The target was a bacterial HMA domain-containing protein, with this sequence: MAIKTVKVPNISCSHCTNTIERELKELNGILAVKAEKESQQVTIEWQESTTTWIAITDLLKEIGYPAENH

The starting design was an 83-residue minibinder: SNFAGVSAEEVRAFKAEAERLLREARRRGLSDKEARRLIHRRGIERGLRHVADALIYVLFPSPDNPPEIRREAQAFLDELLAQ

Predicted structure:
């Protein structure tokens, strides 16, 4: 199990955070996701045996919410 | 709430494009997840990421979404179309 918090500068609205949470939760191996609008932070907990940090950051990029300095 | 540089014409054109992408994806038997990813990618290419996000809530309703989100997404789109 691993957990990271990253900044996602493209977060600007409440539907932005729901999009991030929804899309990440559909990826196998994600245990929890919380996106915060005010801080632009996304906290992700995942099962390392099932997915990778690279897969997570690639998904964020694909949906238009690239993580800063990951 | 304002998106400088996004015209109502751009929003209308992208909405039509997203609807075409969805129809094509469904004809090919792609999943809703795959169809959403096509629309996201095209939105990024057009500089219309937030429009793509809102359209996805309108085009792909889900009981797992917060109950207000589709109405909020539609209101966002309507505001852009009214400028």
């Amino acid at each position: 199990m691993a957990i990271k918090t990253v900044k996602v500068p493209n977060i600007s609205c409440s539907h932005c955070t729901n999009t991030i949470e929804r899309e990440l939760k559909e990826l196998n191996g994600i245990l929890a996701v919380k996106a915060e609008k005010e801080s632009q932070q996304v906290t992700i907990e995942w099962q390392e045996s099932t997915t990778t940090w690279i897969a997570i950051t690639d998904l964020l990029k694909e949906i238009g919410y690239p993580a800063e300095n990951h | 709430s304002n998106f400088a540089g996004v015209s109502a014409e751009e929003v209308r054109a992208f909405k039509a494009e997203a609807e075409r992408l969805l129809r094509e994806a469904r004809r090919r038997g792609l999943s809703d997840k795959e169809a959403r990813r096509l629309i996201h990618r095209r939105g990024i290419e057009r500089g219309l990421r937030h429009v793509a996000d809102a359209l996805i809530y309108v085009l792909f309703p889900s009981p797992d979404n917060p109950p207000e989100i589709r109405r909020e997404a539609q209101a966002f789109l309507d505001e852009l179309l009214a400028q």

The site lay across target helices bearing His15, Asn18, Thr19, Arg22, Ile63 and the acidic Glu23, Glu26 and Glu62, bordered by loops carrying Asn10, Ser12, Gly64 and Tyr65. The binder's second helix faced the glutamates, its third reached from the loops toward His15, and its fourth sat beside His15 and Asn18.

A script made each design from the best one so far, which we'll call the incumbent. Every structure, and every gain, loss or tie, was estimated by computation rather than measured.

The first design carried Arg37→Leu and ranked far higher than the start. On the binder's second helix, the arginine had formed salt bridges with target Glu23 and Glu62, whereas leucine simply rested against Glu62. Binder His40 gained a hydrogen bond to target Glu23, while binder Tyr57 lost its bonding to target Thr19. Perhaps a compact nonpolar side chain cost less to bury here than a charge. This became the incumbent.

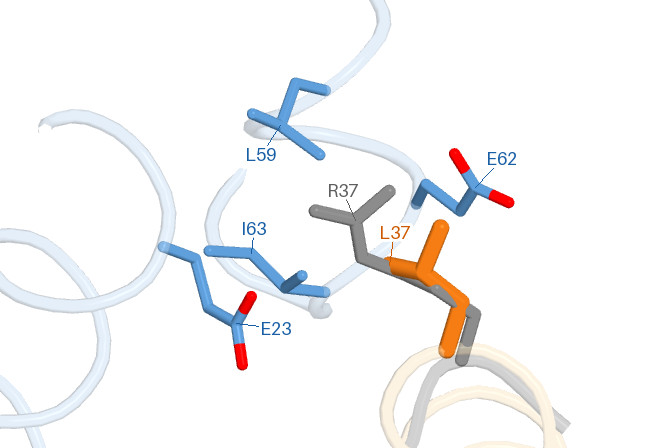
Arg37→Leu is shown with the old side chain gray, the new one orange, and target Glu23, Leu59, Glu62 and Ile63 blue. Dashes in these pictures mark polar contacts in a single prediction; only those that persist from model to model count as bonds in the text.

Ile44→Tyr with Asp53→Pro ranked far lower. Binder Ile44 had packed against target Ile63 and Gly64, and binder Asp53 had hydrogen-bonded to target Thr19 and Tyr65. The variant could not be placed reliably on the target. Proline may have disrupted the third helix, but either substitution could have been responsible.

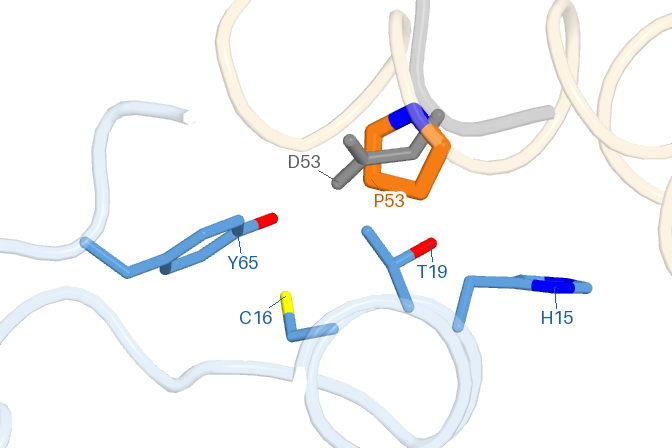
Asp53→Pro is shown near target His15, Cys16, Thr19 and Tyr65.

Arg49→Leu, on the third helix, was expected to hurt. Leucine still lay against target Gly64 and Tyr65, but gave up arginine's contact with Asn10 and its hydrogen bond to Tyr65. These loops seemed to favor a long side chain with a polar tip, and Arg49 stayed.

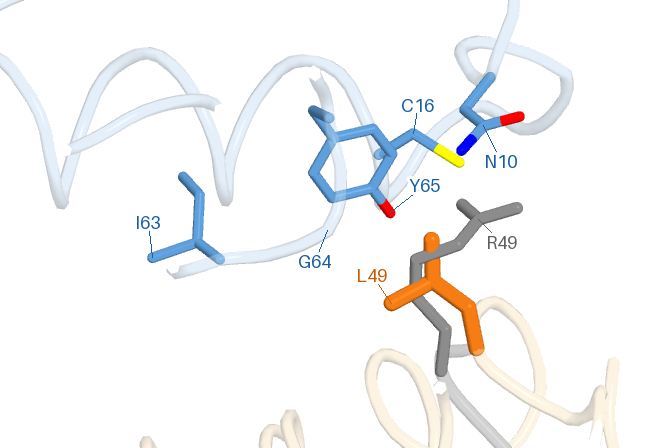
Arg49→Leu is shown beside target Asn10, Gly64 and Tyr65.

Combining Asp53→Tyr with Asn65→Asp gave a much lower ranking. The tyrosine kept contact with target Thr19 and Tyr65, trading a hydrogen bond to Thr19 for one to the Ile63 backbone. In a binder loop, Asp65 gained a salt bridge to target Arg22. Those plausible contacts did not explain the drop.

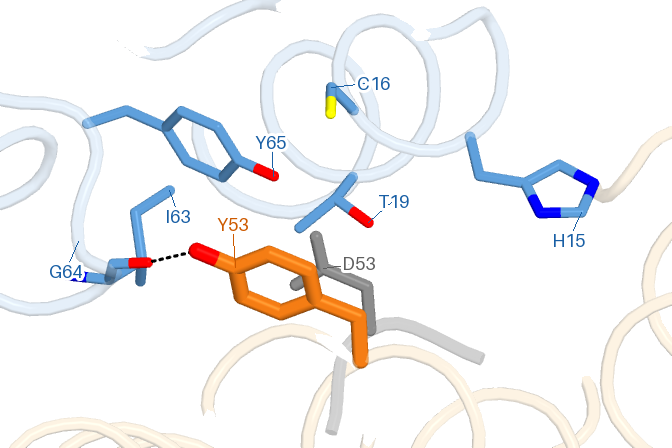
Asp53→Tyr is shown among target Thr19, Ile63 and Tyr65.

His50→Glu with Tyr57→Leu, both on the third helix, ranked higher. Like the histidine, glutamate hydrogen-bonded to target Ser12 and touched Cys16. Leucine settled against target His15, where tyrosine had reached toward Asn18 and Arg22. Binder Asp53 also gained contact with His15, and binder Asn65 bonded to Asn18. Closer packing around His15 may have contributed, though neither substitution was tested alone. Both joined Leu37 in the incumbent.

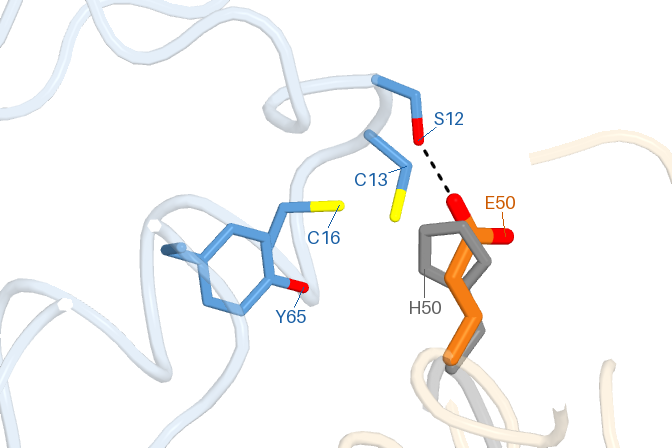
His50→Glu is shown with target Ser12, Cys13, Cys16 and Tyr65.

The reversal Leu37→Arg was expected to hurt greatly. Its salt bridges to target Glu23 and Glu62 returned, but binder Lys33 lost its own bridge to Glu23, and binder Arg36 stopped packing there. Arg37 may have competed with neighbors already serving that acidic patch. Leucine had now outranked arginine in two backgrounds, and it remained.

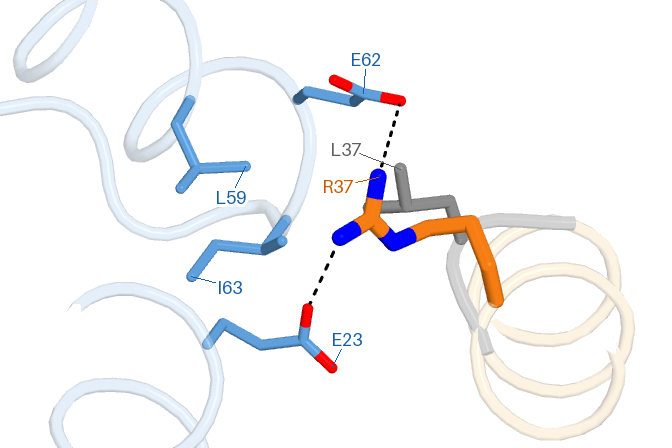
Leu37→Arg is shown facing target Glu23, Leu59, Glu62 and Ile63.

On the fourth helix, Ala73→Gln ranked lower. Glutamine kept alanine's contact with target His15 and added a hydrogen bond to it. However, binder Asp53 lost touch with His15, and binder Arg49 lost a bond to the target's Asn10 backbone. Accommodating the longer side chain may have shifted the surrounding interface.

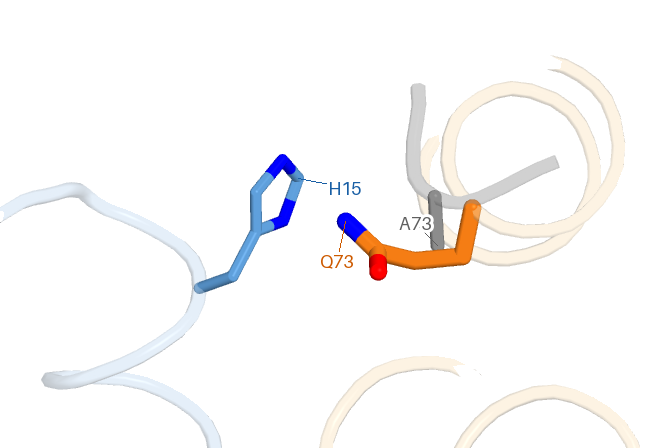
Ala73→Gln is shown next to target His15.

The design with Leu37→Gln and Leu57→Ala ranked far below the incumbent. The leucines had leaned on target Glu62 and His15, respectively. Now glutamine found no lasting partner, and alanine only grazed His15. Lost nonpolar packing was a likely cause, although its share at each position was unknown.

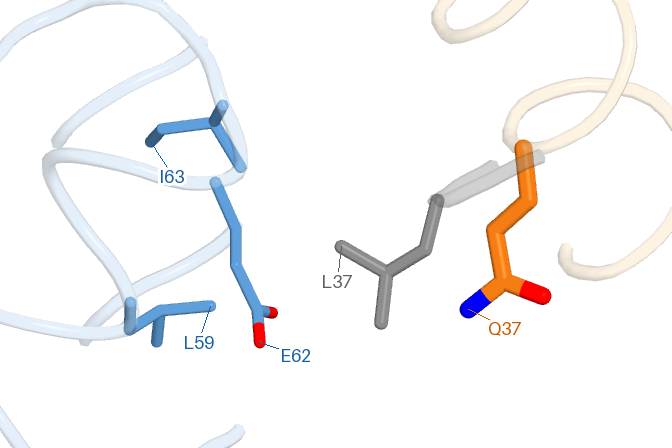
Leu37→Gln is shown near target Leu59, Glu62 and Ile63.

Ile44→Arg together with Phe60→Pro was expected to hurt badly. Arginine exchanged isoleucine's packing against target Ile63 and Gly64 for a hydrogen bond to the Glu62 backbone. In the binder's loop, Phe60 had bonded through its backbone to target Arg22, while proline made no consistent contact. Either loss could have mattered.

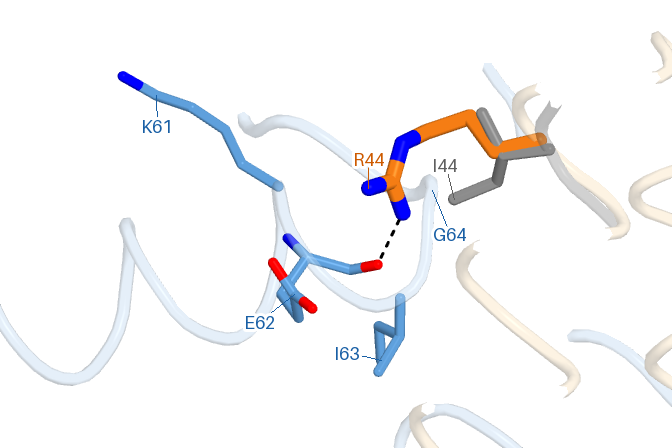
Ile44→Arg is shown alongside target Lys61, Glu62, Ile63 and Gly64.

Asn65→Gln left the ranking essentially unchanged. From this binder loop, either amide hydrogen-bonded to target Asn18, so the extra length apparently made little difference. The incumbent kept its asparagine.

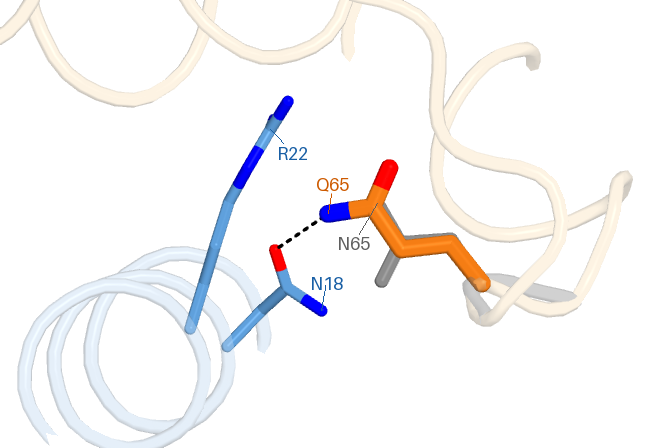
Asn65→Gln is shown with target Asn18 and Arg22.

A lower ranking followed Asp53→Phe with Ala54→Ile. Phenylalanine spread across target Cys16, Thr19, Ile20, Ile63 and Tyr65, and isoleucine pressed on His15, which alanine had only brushed. But the ring could not reproduce aspartate's hydrogen bond to Tyr65, and binder Lys33 lost its bridge to target Glu23. The added nonpolar contact seemingly did not repay those polar losses.

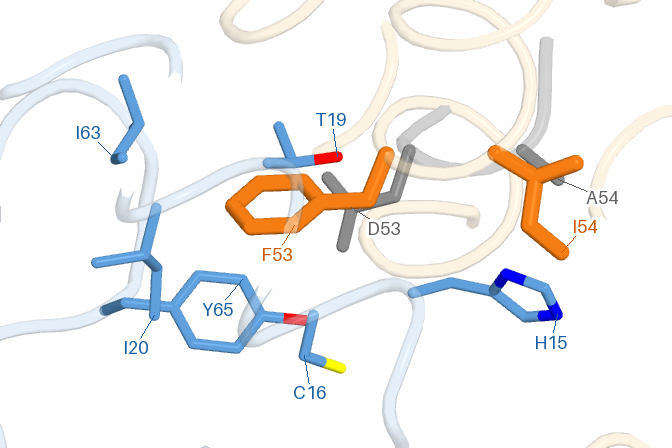
Asp53→Phe and Ala54→Ile are shown against target His15, Cys16, Thr19, Ile20, Ile63 and Tyr65.

Arg36→Pro with Leu37→Lys ranked far lower. Binder Arg36 had formed salt bridges with target Glu23 and Glu26, and binder Leu37 had touched target Glu62. No dependable arrangement of the new complex emerged. A proline within the second helix and a charge back at position 37 were both reasonable suspects.

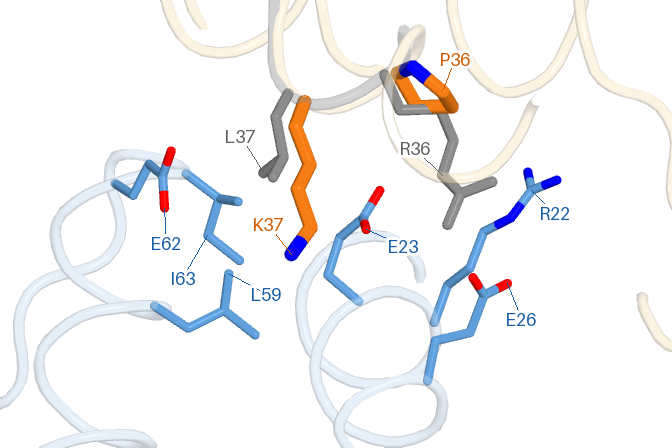
Arg36→Pro and Leu37→Lys are overlaid on the incumbent's pose, near target Arg22, Glu23, Glu26 and Glu62.

Leu37→Phe with Ile56→Val was expected to hurt substantially. The ring reached target Leu59 and Ile63 as well as Glu62, while binder position 56 remained at the fringe of target Arg22. Binder Lys33 and Arg36 both lost contacts with target Glu23. The ring may have been too bulky, though an effect of valine on the binder's own helix could not be excluded.

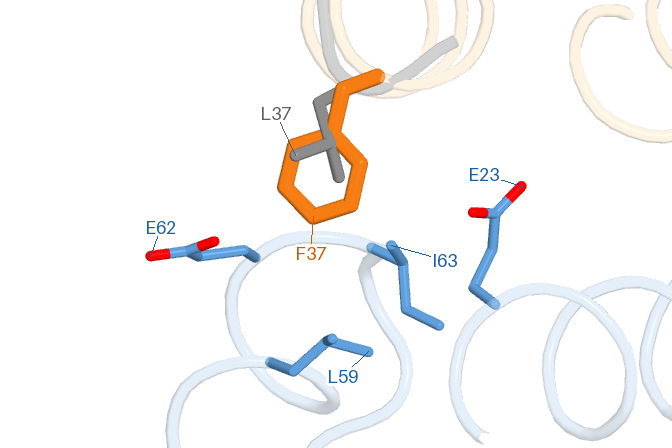
Leu37→Phe is shown beside target Glu23, Leu59, Glu62 and Ile63.

Asn65→Gln with Phe76→Asp was expected to help. Glutamine now bonded to the target's Asn18 backbone and lay against Arg22. On the fourth helix, aspartate replaced phenylalanine's packing against target His15 with a hydrogen bond, a natural pairing for a carboxylate and a histidine ring. Binder Ala54 and Leu57 gained packing against target His15 and Asn18, respectively, although binder Asp53 lost its bond to target Thr19. Because Asn65→Gln alone had been neutral, the gain probably came from Asp76, by itself or in concert with glutamine. Both entered the incumbent.

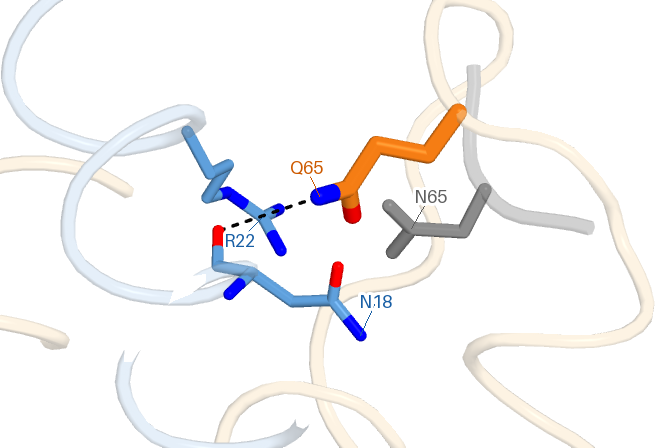
Asn65→Gln is shown near target Asn18 and Arg22.

Ile44→Phe with Ala73→Lys ranked much lower. Isoleucine had fitted against target Ile63 and Gly64, and alanine had scarcely reached target His15. The variant's placement was too uncertain to read contacts from. Both substitutions added bulk, so crowding was possible at either position.

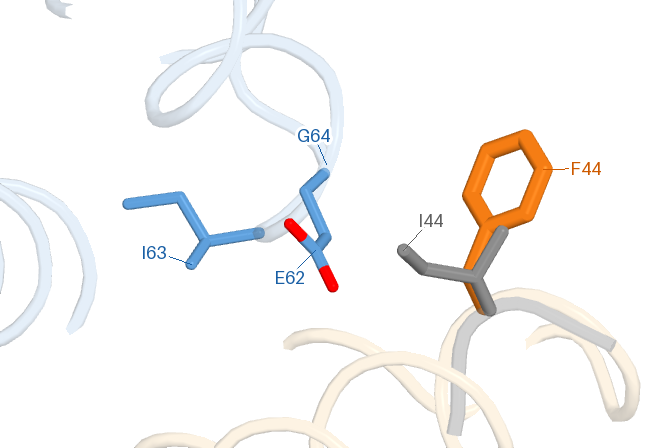
Ile44→Phe is shown by target Glu62, Ile63 and Gly64.

With Arg36→Tyr, the design ranked far below the incumbent. Tyrosine still touched target Glu23 but could not form arginine's salt bridges to Glu23 and Glu26. Binder His40 also lost its bond to Glu23, and binder Ile44 came away from target Ile63 and Gly64. A positive charge here appeared valuable, even with the target's own Arg22 close by.

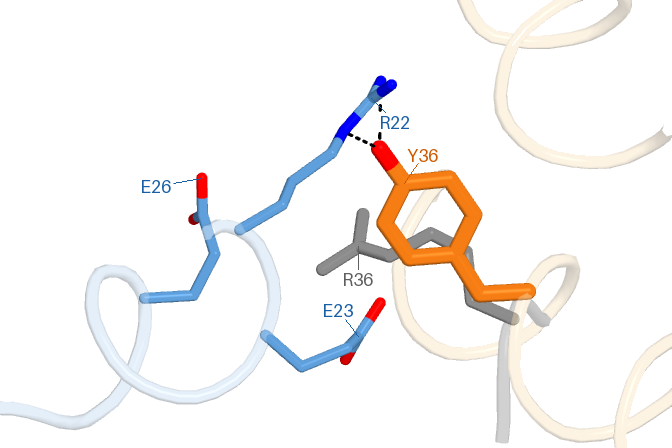
Arg36→Tyr is shown facing target Arg22, Glu23 and Glu26.

The best design overall therefore carried Arg37→Leu, His50→Glu, Tyr57→Leu, Asn65→Gln and Phe76→Asp. It ranked far higher than the start, and its interface was predicted with confidence.

Its sequence was: SNFAGVSAEEVRAFKAEAERLLREARRRGLSDKEARLLIHRRGIERGLREVADALILVLFPSPDQPPEIRREAQADLDELLAQ

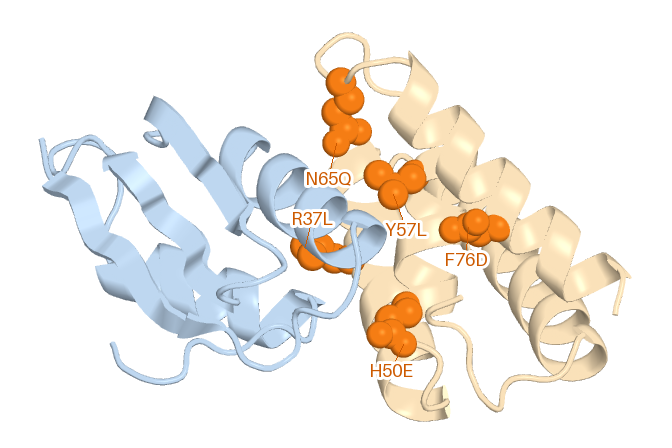
The whole final complex is shown with the target pale blue, the binder pale orange, and side chains that differ from the start as orange spheres.

So what did this target want from a binder? Along the second helix, the predictions favored positive Arg36 opposite target Glu23 and Glu26, supported by binder Lys33 and His40. They preferred a medium-sized nonpolar leucine at position 37, against target Glu62, and retained binder Ile44 against target Ile63 and Gly64.

Along the third helix, they favored long, polar Arg49 at target Asn10 and Tyr65, and kept small, hydrogen-bonding Asp53, though its replacements were only tested in pairs. Binder Glu50 at target Ser12 and binder Leu57 at target His15 were favored together. Also around His15, the predictions preferred a small alanine at binder position 73 and a hydrogen-bond acceptor, aspartate, at 76, while position 65 tolerated either amide.

They argued against arginine at 37, against removing the arginines at 36 and 49 and, less certainly, against helical prolines and aromatic rings at 37, 44 or 53. Above all, a new salt bridge, hydrogen bond or broader contact often ranked lower when established contacts nearby were lost with it.